# Substitutions in a minibinder against MinC

The target is the probable septum site-determining protein MinC from Bacillota.

Target sequence: MSREMISIKGTRNGLVFFLDPTREFEEIKNTLLSKMESARGFFKGAKFSISHGQKDMPVEQKNELVNICRRYGLIPNNDDAAVPANAVSKASPRATRAASNSKPTIGENALMVRRSLRSGQCISYPGHVVVIGDVHPGAEVISGGNVLVMGSCRGLIHAGAGGNLMAKVVALRLAPTVLSIAGQRYAPEHPSAIPPGCQVARLSGQEIIFEKFQAAR

Starting binder: MSREELIRRIREALRRVAYLSGRDDDEVVERLIRASPDFGDIGIDFFVERALRQLGVRVEVVDD

Structure prediction before any mutation:
């Protein structure tokens, strides 16, 4: 089985490019160019680092690979000698400007939770909430905007909590214990289940309706 | 999980992100899908984050 010339792993600190040390530099370079071209700008702003494993790589060759990634908008994560001053390059304090997004773009904020939520856990966020995992019974999500669950949604979900009538709840499986959208609760007269296979909840007039997610082409 | 199945799940996740955006963003989704065979090992969470950012959404990530 042939080994990947470049294996790319995602970490909390960005992308790590693992290079096959048994391959010629030109092969590695061409493969990197091809991968970056296929993604064209998608990874702009993502941090990266390059790992060559057990072998030294000439600085010239490493710089060439780094420059390729930078051409596509990636940001070198850490090469001690070239690490920029730890200065203000961190934009952690966005409070001054971020409070009012002046651009005519979406301008919305999302909180991405990279884990399942379990009983007793509560997420409250004025923007969108995205959960990569399940929302178990007893877990609660309160979002001023949309809620997206990449898993089973079985907990307490409050979307559009600030009155956003356009808010939606989308999950791989939608079976919440409690559901509200913009203050409208789903309260069927009988404890009837949401139809099997429903993945979307949204307002239609004054009522919450449930739909299957349309498979895009 | 097979690589083919992972790519399929990435595609479905990206479509859901596009649906929630309400924008005309098929080009972003198509670029991500086209790239997924090369980057499928980085996980669905990374693709979802990048899709959101490409749509102009500012993303805060909780790693707990």
């Amino acid at each position: 089985m042939s080994r990947e010339m470049i294996s790319i792993k995602g970490t909390r600190n960005g992308l790590v490019f693992f290079l096959d040390p048994t391959r010629e530099f030109e092969e590695i370079k061409n493969t990197l160019l091809s991968k970056m071209e296929s993604a064209r700008g998608f990874f702009k702003g993502a941090k990266f680092s390059i790992s060559h494993g057990q072998k030294d790589m000439p600085v010239e060759q490493k710089n060439e690979l780094v420059n390729i990634c930078r051409r596509y908008g990636l940001i070198p994560n850490n090469d001690d000698a070239a690490v920029p001053a730890n200065a203000v390059s961190k934009a952690s304090p966005r409070a001054t400007r971020a409070a009012s997004n002046s651009k005519p773009t979406i301008g919305e904020n999302a909180l991405m939770v990279r884990r399942s939520l379990r009983s007793g856990q509560c997420i409250s966020y004025p923007g969108h909430v995205v959960v990569i995992g399940d929302v178990h019974p007893g877990a609660e999500v309160i979002s001023g905007g949309n809620v997206l669950v990449m898993g089973s949604c079985r907990g307490l979900i409050h979307a559009g909590a600030g009155g956003n009538l356009m808010a939606k709840v989308v999950a791989l499986r939608l079976a919440p214990t409690v559901l509200s959208i913009a203050g409208q609760r789903y309260a069927p007269e009988h404890p009837s289940a949401i139809p099997p296979g429903c993945q979307v909840a949204r307002l239609s007039g004054q009522e919450i309706i449930f739909e299957k997610f349309q498979a895009a082409r | 999980m097979s690589r083919e199945e992972l790519i399929r799940r990435i595609r479905e996740a990206l479509r859901r992100v596009a649906y929630l955006s309400g924008r005309d963003d098929d080009e972003v989704v198509e670029r991500l899908i086209r790239a997924s065979p090369d980057f499928g090992d980085i996980g669905i969470d990374f693709f979802v984050e990048r899709a959101l950012r490409q749509l102009g959404v500012r993303v805060e990530v909780v790693d707990d």

All structures here are computed, and every verdict on binding is a prediction from a modelled interface, not a measurement.

## Design 1: Y19F/R23L/D45E

How does Y19F/R23L/D45E compare with the starting binder?

Result: It is far inferior by the score. Binder Phe19 keeps most of the tyrosine's packing but loses MinC Val200, while the longer Glu45 drops the salt bridge to MinC Arg114. Leu23 makes no lasting contact. The starting binder remains the current lead.

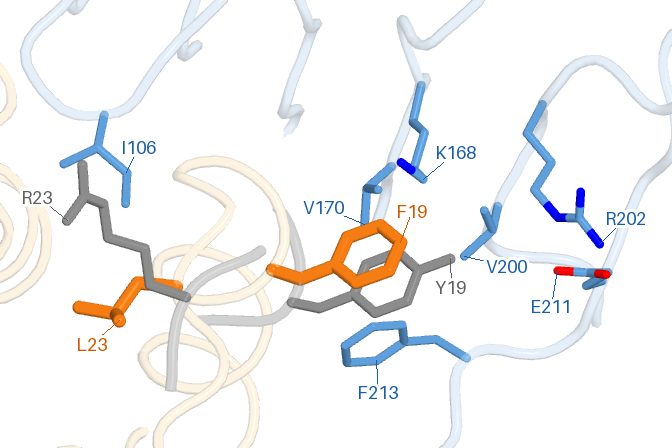
Y19F and R23L near MinC Lys168, Val170 and Phe213, with old side chains gray, new ones orange and target residues blue. In every panel, a dashed line is a polar contact in that particular model; the text counts only contacts that most of the models share.

## Design 2: V17T/D26S/V48A

What does V17T/D26S/V48A do?

Result: The modelled interface deteriorates sharply. Shortening binder Val48 in helix 3 removes its hydrophobic packing against MinC Ile132, a plausible cause, since positions 17 and 26 have little or no target contact either way.

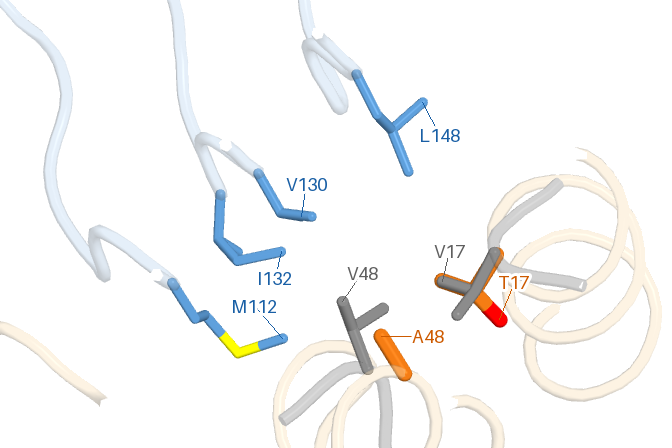
V48A and V17T with MinC Met112, Ile132 and Leu148.

## Design 3: L20F/A51I/R58M

How does L20F/A51I/R58M fare?

Result: It is much less likely to bind, by the model, which cannot place it reliably. In the current lead, binder Leu20 nestles against MinC Asn146, Leu148, Lys168 and Val170, and Arg58 pairs its backbone with MinC Glu108 and Ala110. Either site could be responsible, as could added bulk at the noncontacting position 51.

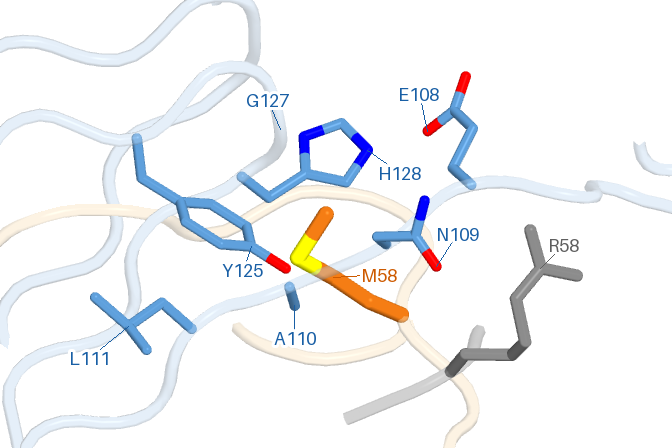
R58M, overlaid on the earlier pose, beside MinC Glu108, Asn109 and Ala110.

## Design 4: A13M/Y19R/F46M

What follows from A13M/Y19R/F46M?

Result: The design is markedly inferior by the score. Binder Met13 reaches more hydrophobic surface, but Arg19 leaves the interface and the pose shifts. Met46 loses the phenylalanine's contacts with MinC Phe42, Phe43 and Ala46, suggesting that this patch suits an aromatic ring.

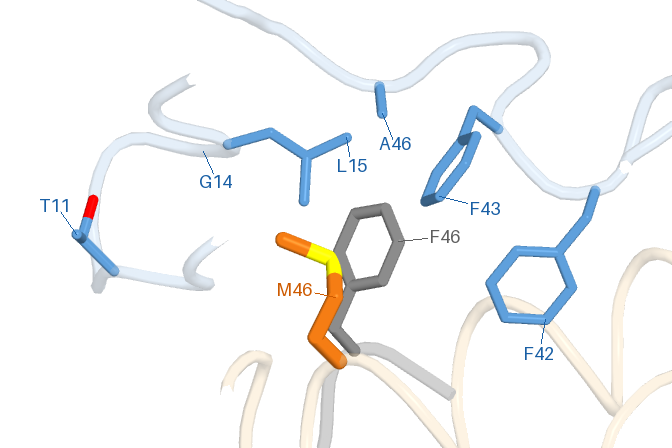
F46M with MinC Leu15, Phe42, Phe43 and Ala46.

## Design 5: L6K/F39Y/I42V/D45P

Where does L6K/F39Y/I42V/D45P stand?

Result: The modelled interface improves, and this becomes the current lead. In helix 2, binder Tyr39 still packs against MinC Ile8 and Phe43 while adding hydrogen bonds to MinC Ser38 and the Lys35 backbone. Binder Val42 keeps the isoleucine's partners, Pro45 retains packing but gives up the salt bridge to MinC Arg114, and Lys6 makes no steady contact. The new hydroxyl may help, though no substitution is isolated.

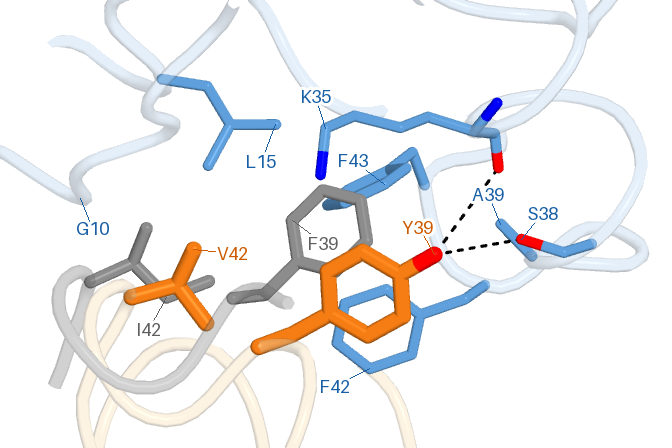
F39Y and I42V with MinC Leu15, Lys35, Ser38 and Phe43.

## Design 6: A13V/D63W

What happens with A13V/D63W?

Result: By the model, binding becomes far less likely. Binder Val13 meets MinC Met150 just as alanine does. Near the binder's C-terminus, Trp63 lies against MinC Arg12 and Arg114 but cannot form the aspartate's salt bridge. Binder Arg16 and Leu20 also lose some packing, so the cause may be shared.

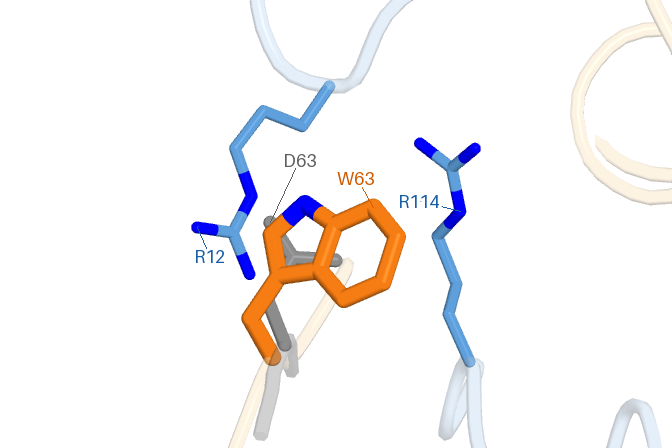
D63W beside MinC Arg12 and Arg114.

## Design 7: D24N/V42A/F47L

How does D24N/V42A/F47L compare with the current lead?

Result: It is greatly inferior by the score. Binder Ala42 no longer reaches MinC Ile8, Leu15 or Phe43, Leu47 loses MinC Phe42, and the pose moves. Shrinking these hydrophobic side chains probably matters more than changing the peripheral Asp24.

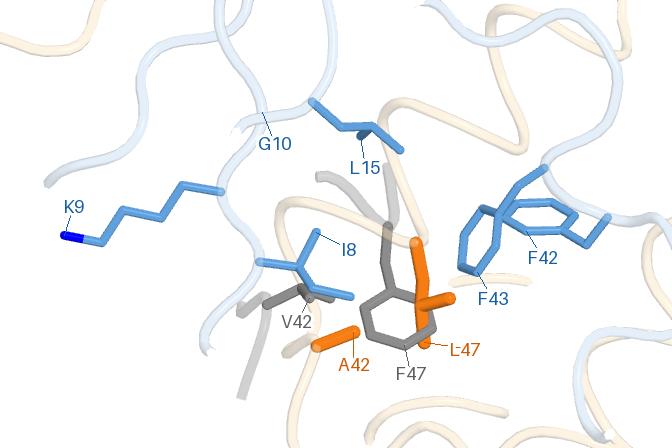
V42A and F47L with MinC Ile8, Leu15, Phe42 and Phe43.

## Design 8: L20N/R58H

What is the effect of L20N/R58H?

Result: The modelled interface deteriorates severely, with no dependable pose. Polar asparagine probably suits binder Leu20's largely hydrophobic site poorly. Histidine may also fail to reproduce binder Arg58's hydrogen bonds to MinC Asn109 and the Thr105 backbone.

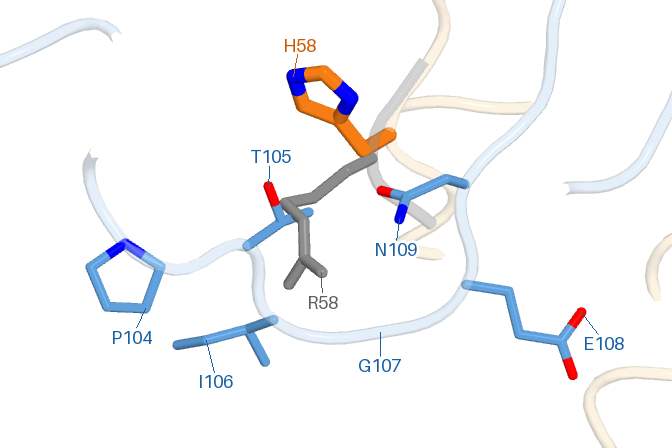
R58H with MinC Thr105, Glu108 and Asn109.

## Design 9: K6L/S21Q/Y39F/V42I

How does K6L/S21Q/Y39F/V42I perform?

Result: It is much less likely to bind, by the model, and its placement is uncertain. It reverses Design 5 except for binder Pro45, removing the Tyr39 hydroxyl, and adds glutamine at the noncontacting position 21. This fits a useful role for the hydroxyl without proving one.

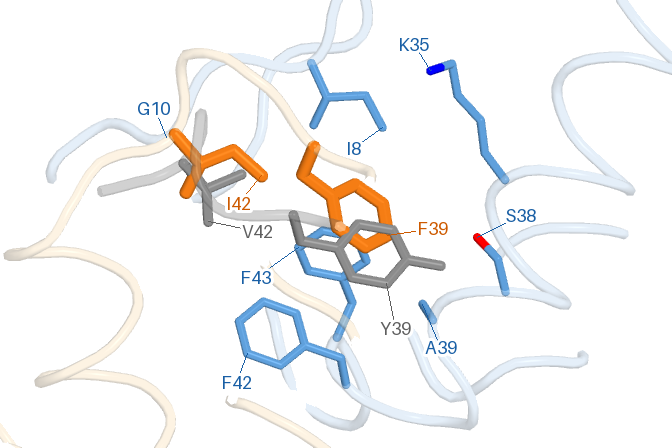
Y39F and V42I with MinC Ile8, Lys35, Ser38 and Phe43.

## Design 10: A35L/E60R

What does A35L/E60R bring?

Result: It is superior by the score and becomes the current lead. Binder Leu35 in helix 2 reaches MinC Phe42, where the lead's alanine makes no steady contact. Arg60 preserves the strand's backbone pairing with MinC Ala110 and Met112. The added hydrophobic packing is a plausible explanation, although the charge reversal could contribute.

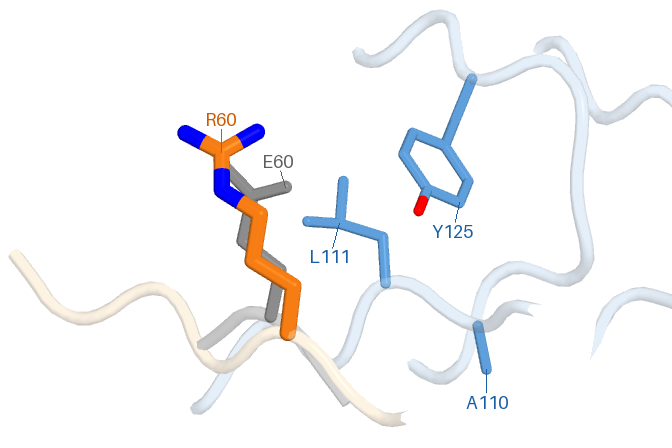
E60R beside MinC Ala110, Leu111 and Tyr125.

## Design 11: Y19F/V42L

How does Y19F/V42L fare?

Result: The modelled interface is essentially unchanged, and the current lead stays. Binder Phe19 keeps all the tyrosine's packing, so the hydroxyl appears dispensable here. Leu42 adds MinC Lys9 to its partners, but binder Tyr39 and Asp41 lose hydrogen bonds to the target backbone, perhaps offsetting that gain.

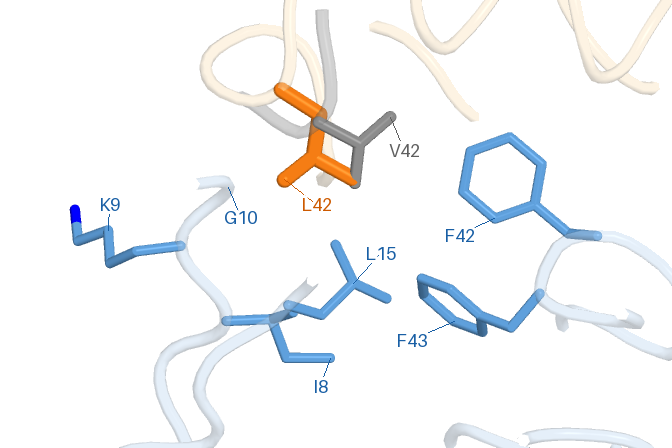
V42L with MinC Ile8, Lys9, Leu15 and Phe42.

## Design 12: L20Q/D41N/R60Y

What comes of L20Q/D41N/R60Y?

Result: The model finds it far less likely to bind and settles on no reliable arrangement. Binder Asp41 and Arg60 hydrogen-bond through their backbones, which the replacements could in principle still do. Suspicion therefore falls on polar Gln20 facing MinC Leu148 and Val170.

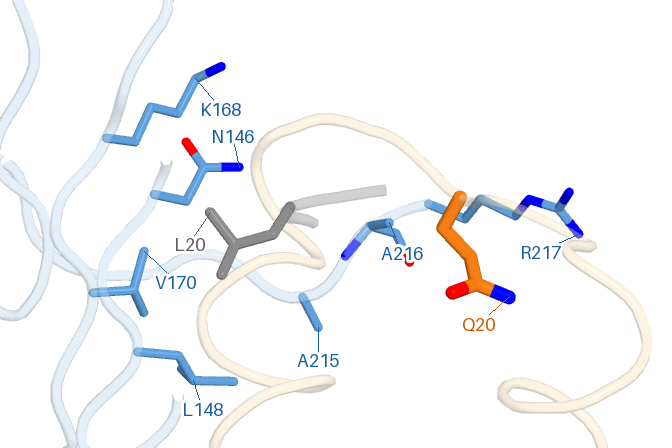
L20Q, overlaid on the earlier pose, with MinC Asn146, Leu148 and Val170.

## Design 13: L20M/D63S/D64N

Where does L20M/D63S/D64N stand?

Result: By the score, it is far inferior. Binder Met20 stays hydrophobic but trades MinC Lys168 and Val170 for His128. The binder's tail also sheds negative charge beside the target's arginines, and Ser63 loses the salt bridge to MinC Arg114. Either effect could contribute.

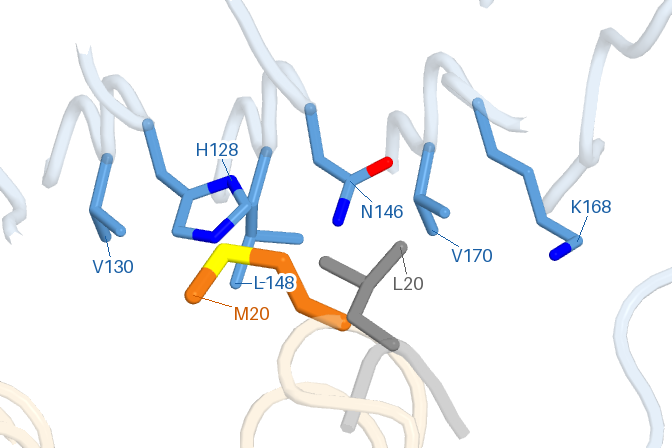
L20M with MinC His128, Leu148, Lys168 and Val170.

## Design 14: R31M/Q54T

What does R31M/Q54T do?

Result: The modelled interface deteriorates substantially. Binder Met31 rests against MinC Arg40 but cannot donate the arginine's hydrogen bond to that backbone. Further along helix 2, Leu35 loses MinC Phe42 and Tyr39 loses its bond to MinC Lys35, suggesting a loosened helix. Binder position 54 only grazes the target either way.

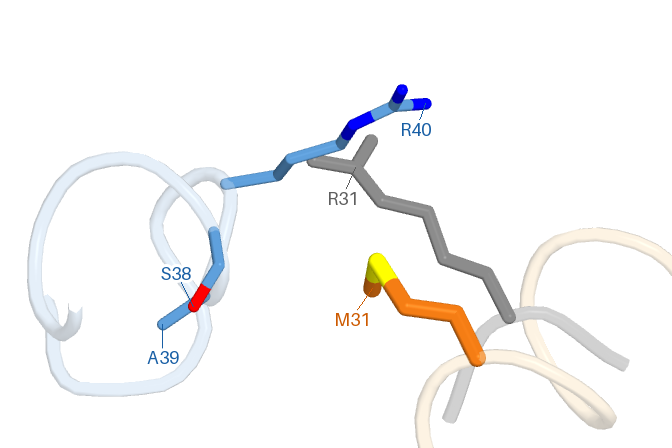
R31M beside MinC Ser38, Ala39 and Arg40.

## Design 15: R16L/Y19A/S21L

How does R16L/Y19A/S21L, all in helix 1, compare?

Result: It is more likely to bind, by the model, and becomes the current lead. Binder Leu16 covers the same MinC Met150, Val170, Leu172 and Phe213 as arginine, probably a better match because it brings no charge to this hydrophobic patch. Ala19 gives up much of the ring's packing, but its backbone hydrogen-bonds to MinC Lys168. Leu21 only brushes the target. The individual contributions remain unresolved.

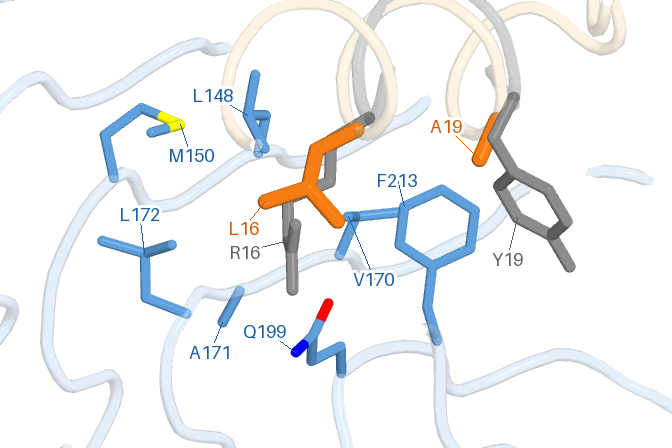
R16L and Y19A with MinC Met150, Val170, Leu172 and Phe213.

## Design 16: V57I/D63A

What follows from V57I/D63A?

Result: It is comparable by the score, so the current lead stays. Binder Ile57 keeps the valine's contacts with MinC Glu108, Asn109 and Ala110. Ala63 exchanges salt bridges to MinC Arg12 and Arg114 for packing and a backbone hydrogen bond to Arg12. Those salt bridges thus seem dispensable here, so their loss may not explain Designs 6 and 13.

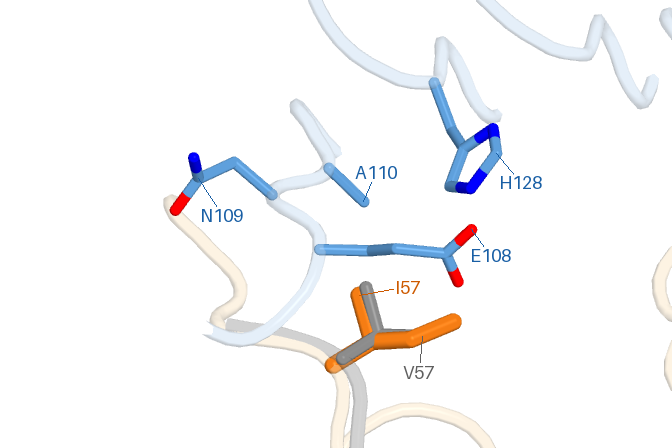
V57I with MinC Glu108, Asn109 and Ala110.

## Design 17: R15L/L20P/D41V

How does R15L/L20P/D41V perform?

Result: The modelled interface deteriorates greatly. Binder Leu15 adds contact with MinC Ala215, but Pro20 loses MinC Leu148 and may distort helix 1, where Ala19 loses its hydrogen bond. Binder Val41 lacks the aspartate's packing against MinC Lys9 and backbone pairing with MinC Gly10.

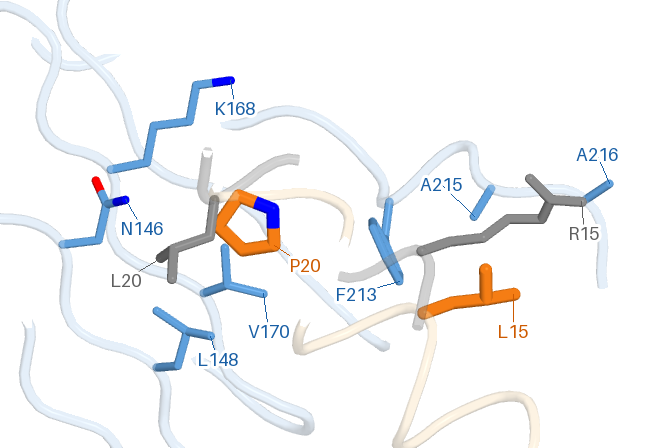
L20P and R15L with MinC Leu148, Val170, Phe213 and Ala215.

## The resulting binder

Design 15, which also carries the substitutions of Designs 5 and 10, is best overall. It is far superior to the starting binder by the score, with a confidently predicted interface.

Final sequence: MSREEKIRRIREALRLVAALLGRDDDEVVERLIRLSPDYGDVGIPFFVERALRQLGVRVRVVDD

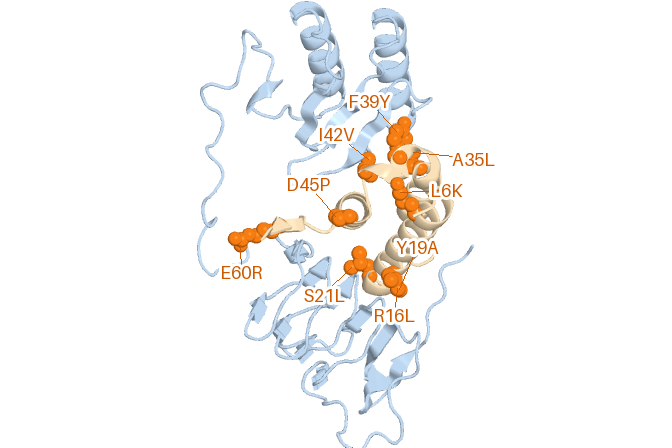
The final complex, with MinC pale blue, the binder pale orange and side chains that differ from the start as orange spheres.

## What MinC wants from a binder

In binder helix 1, the predictions favor leucines at 16 and 20 against the hydrophobic surface around MinC Val170. Every design replacing Leu20 fares much worse, though always with other substitutions present. Position 19 need not be aromatic.

Around MinC Ile8, Leu15, Phe42 and Phe43, they favor binder Leu35, a medium aliphatic side chain at 42, aromatic rings at 46 and 47, and Tyr39, which combines packing with hydrogen bonding. Binder Arg31 and Asp41 supply hydrogen bonds to the target backbone, while Pro45 and Val48 cover MinC Ile132.

Binder residues 58, 60 and 62 pair their backbones with MinC Glu108 through Arg114, with arginine favored at 58. Salt bridges from binder positions 45 and 63 appear optional. The predictions argue against shrinking positions 42, 47 and 48, placing polar residues or proline at 20, and removing the hydrogen-bonding groups at 31 and 39.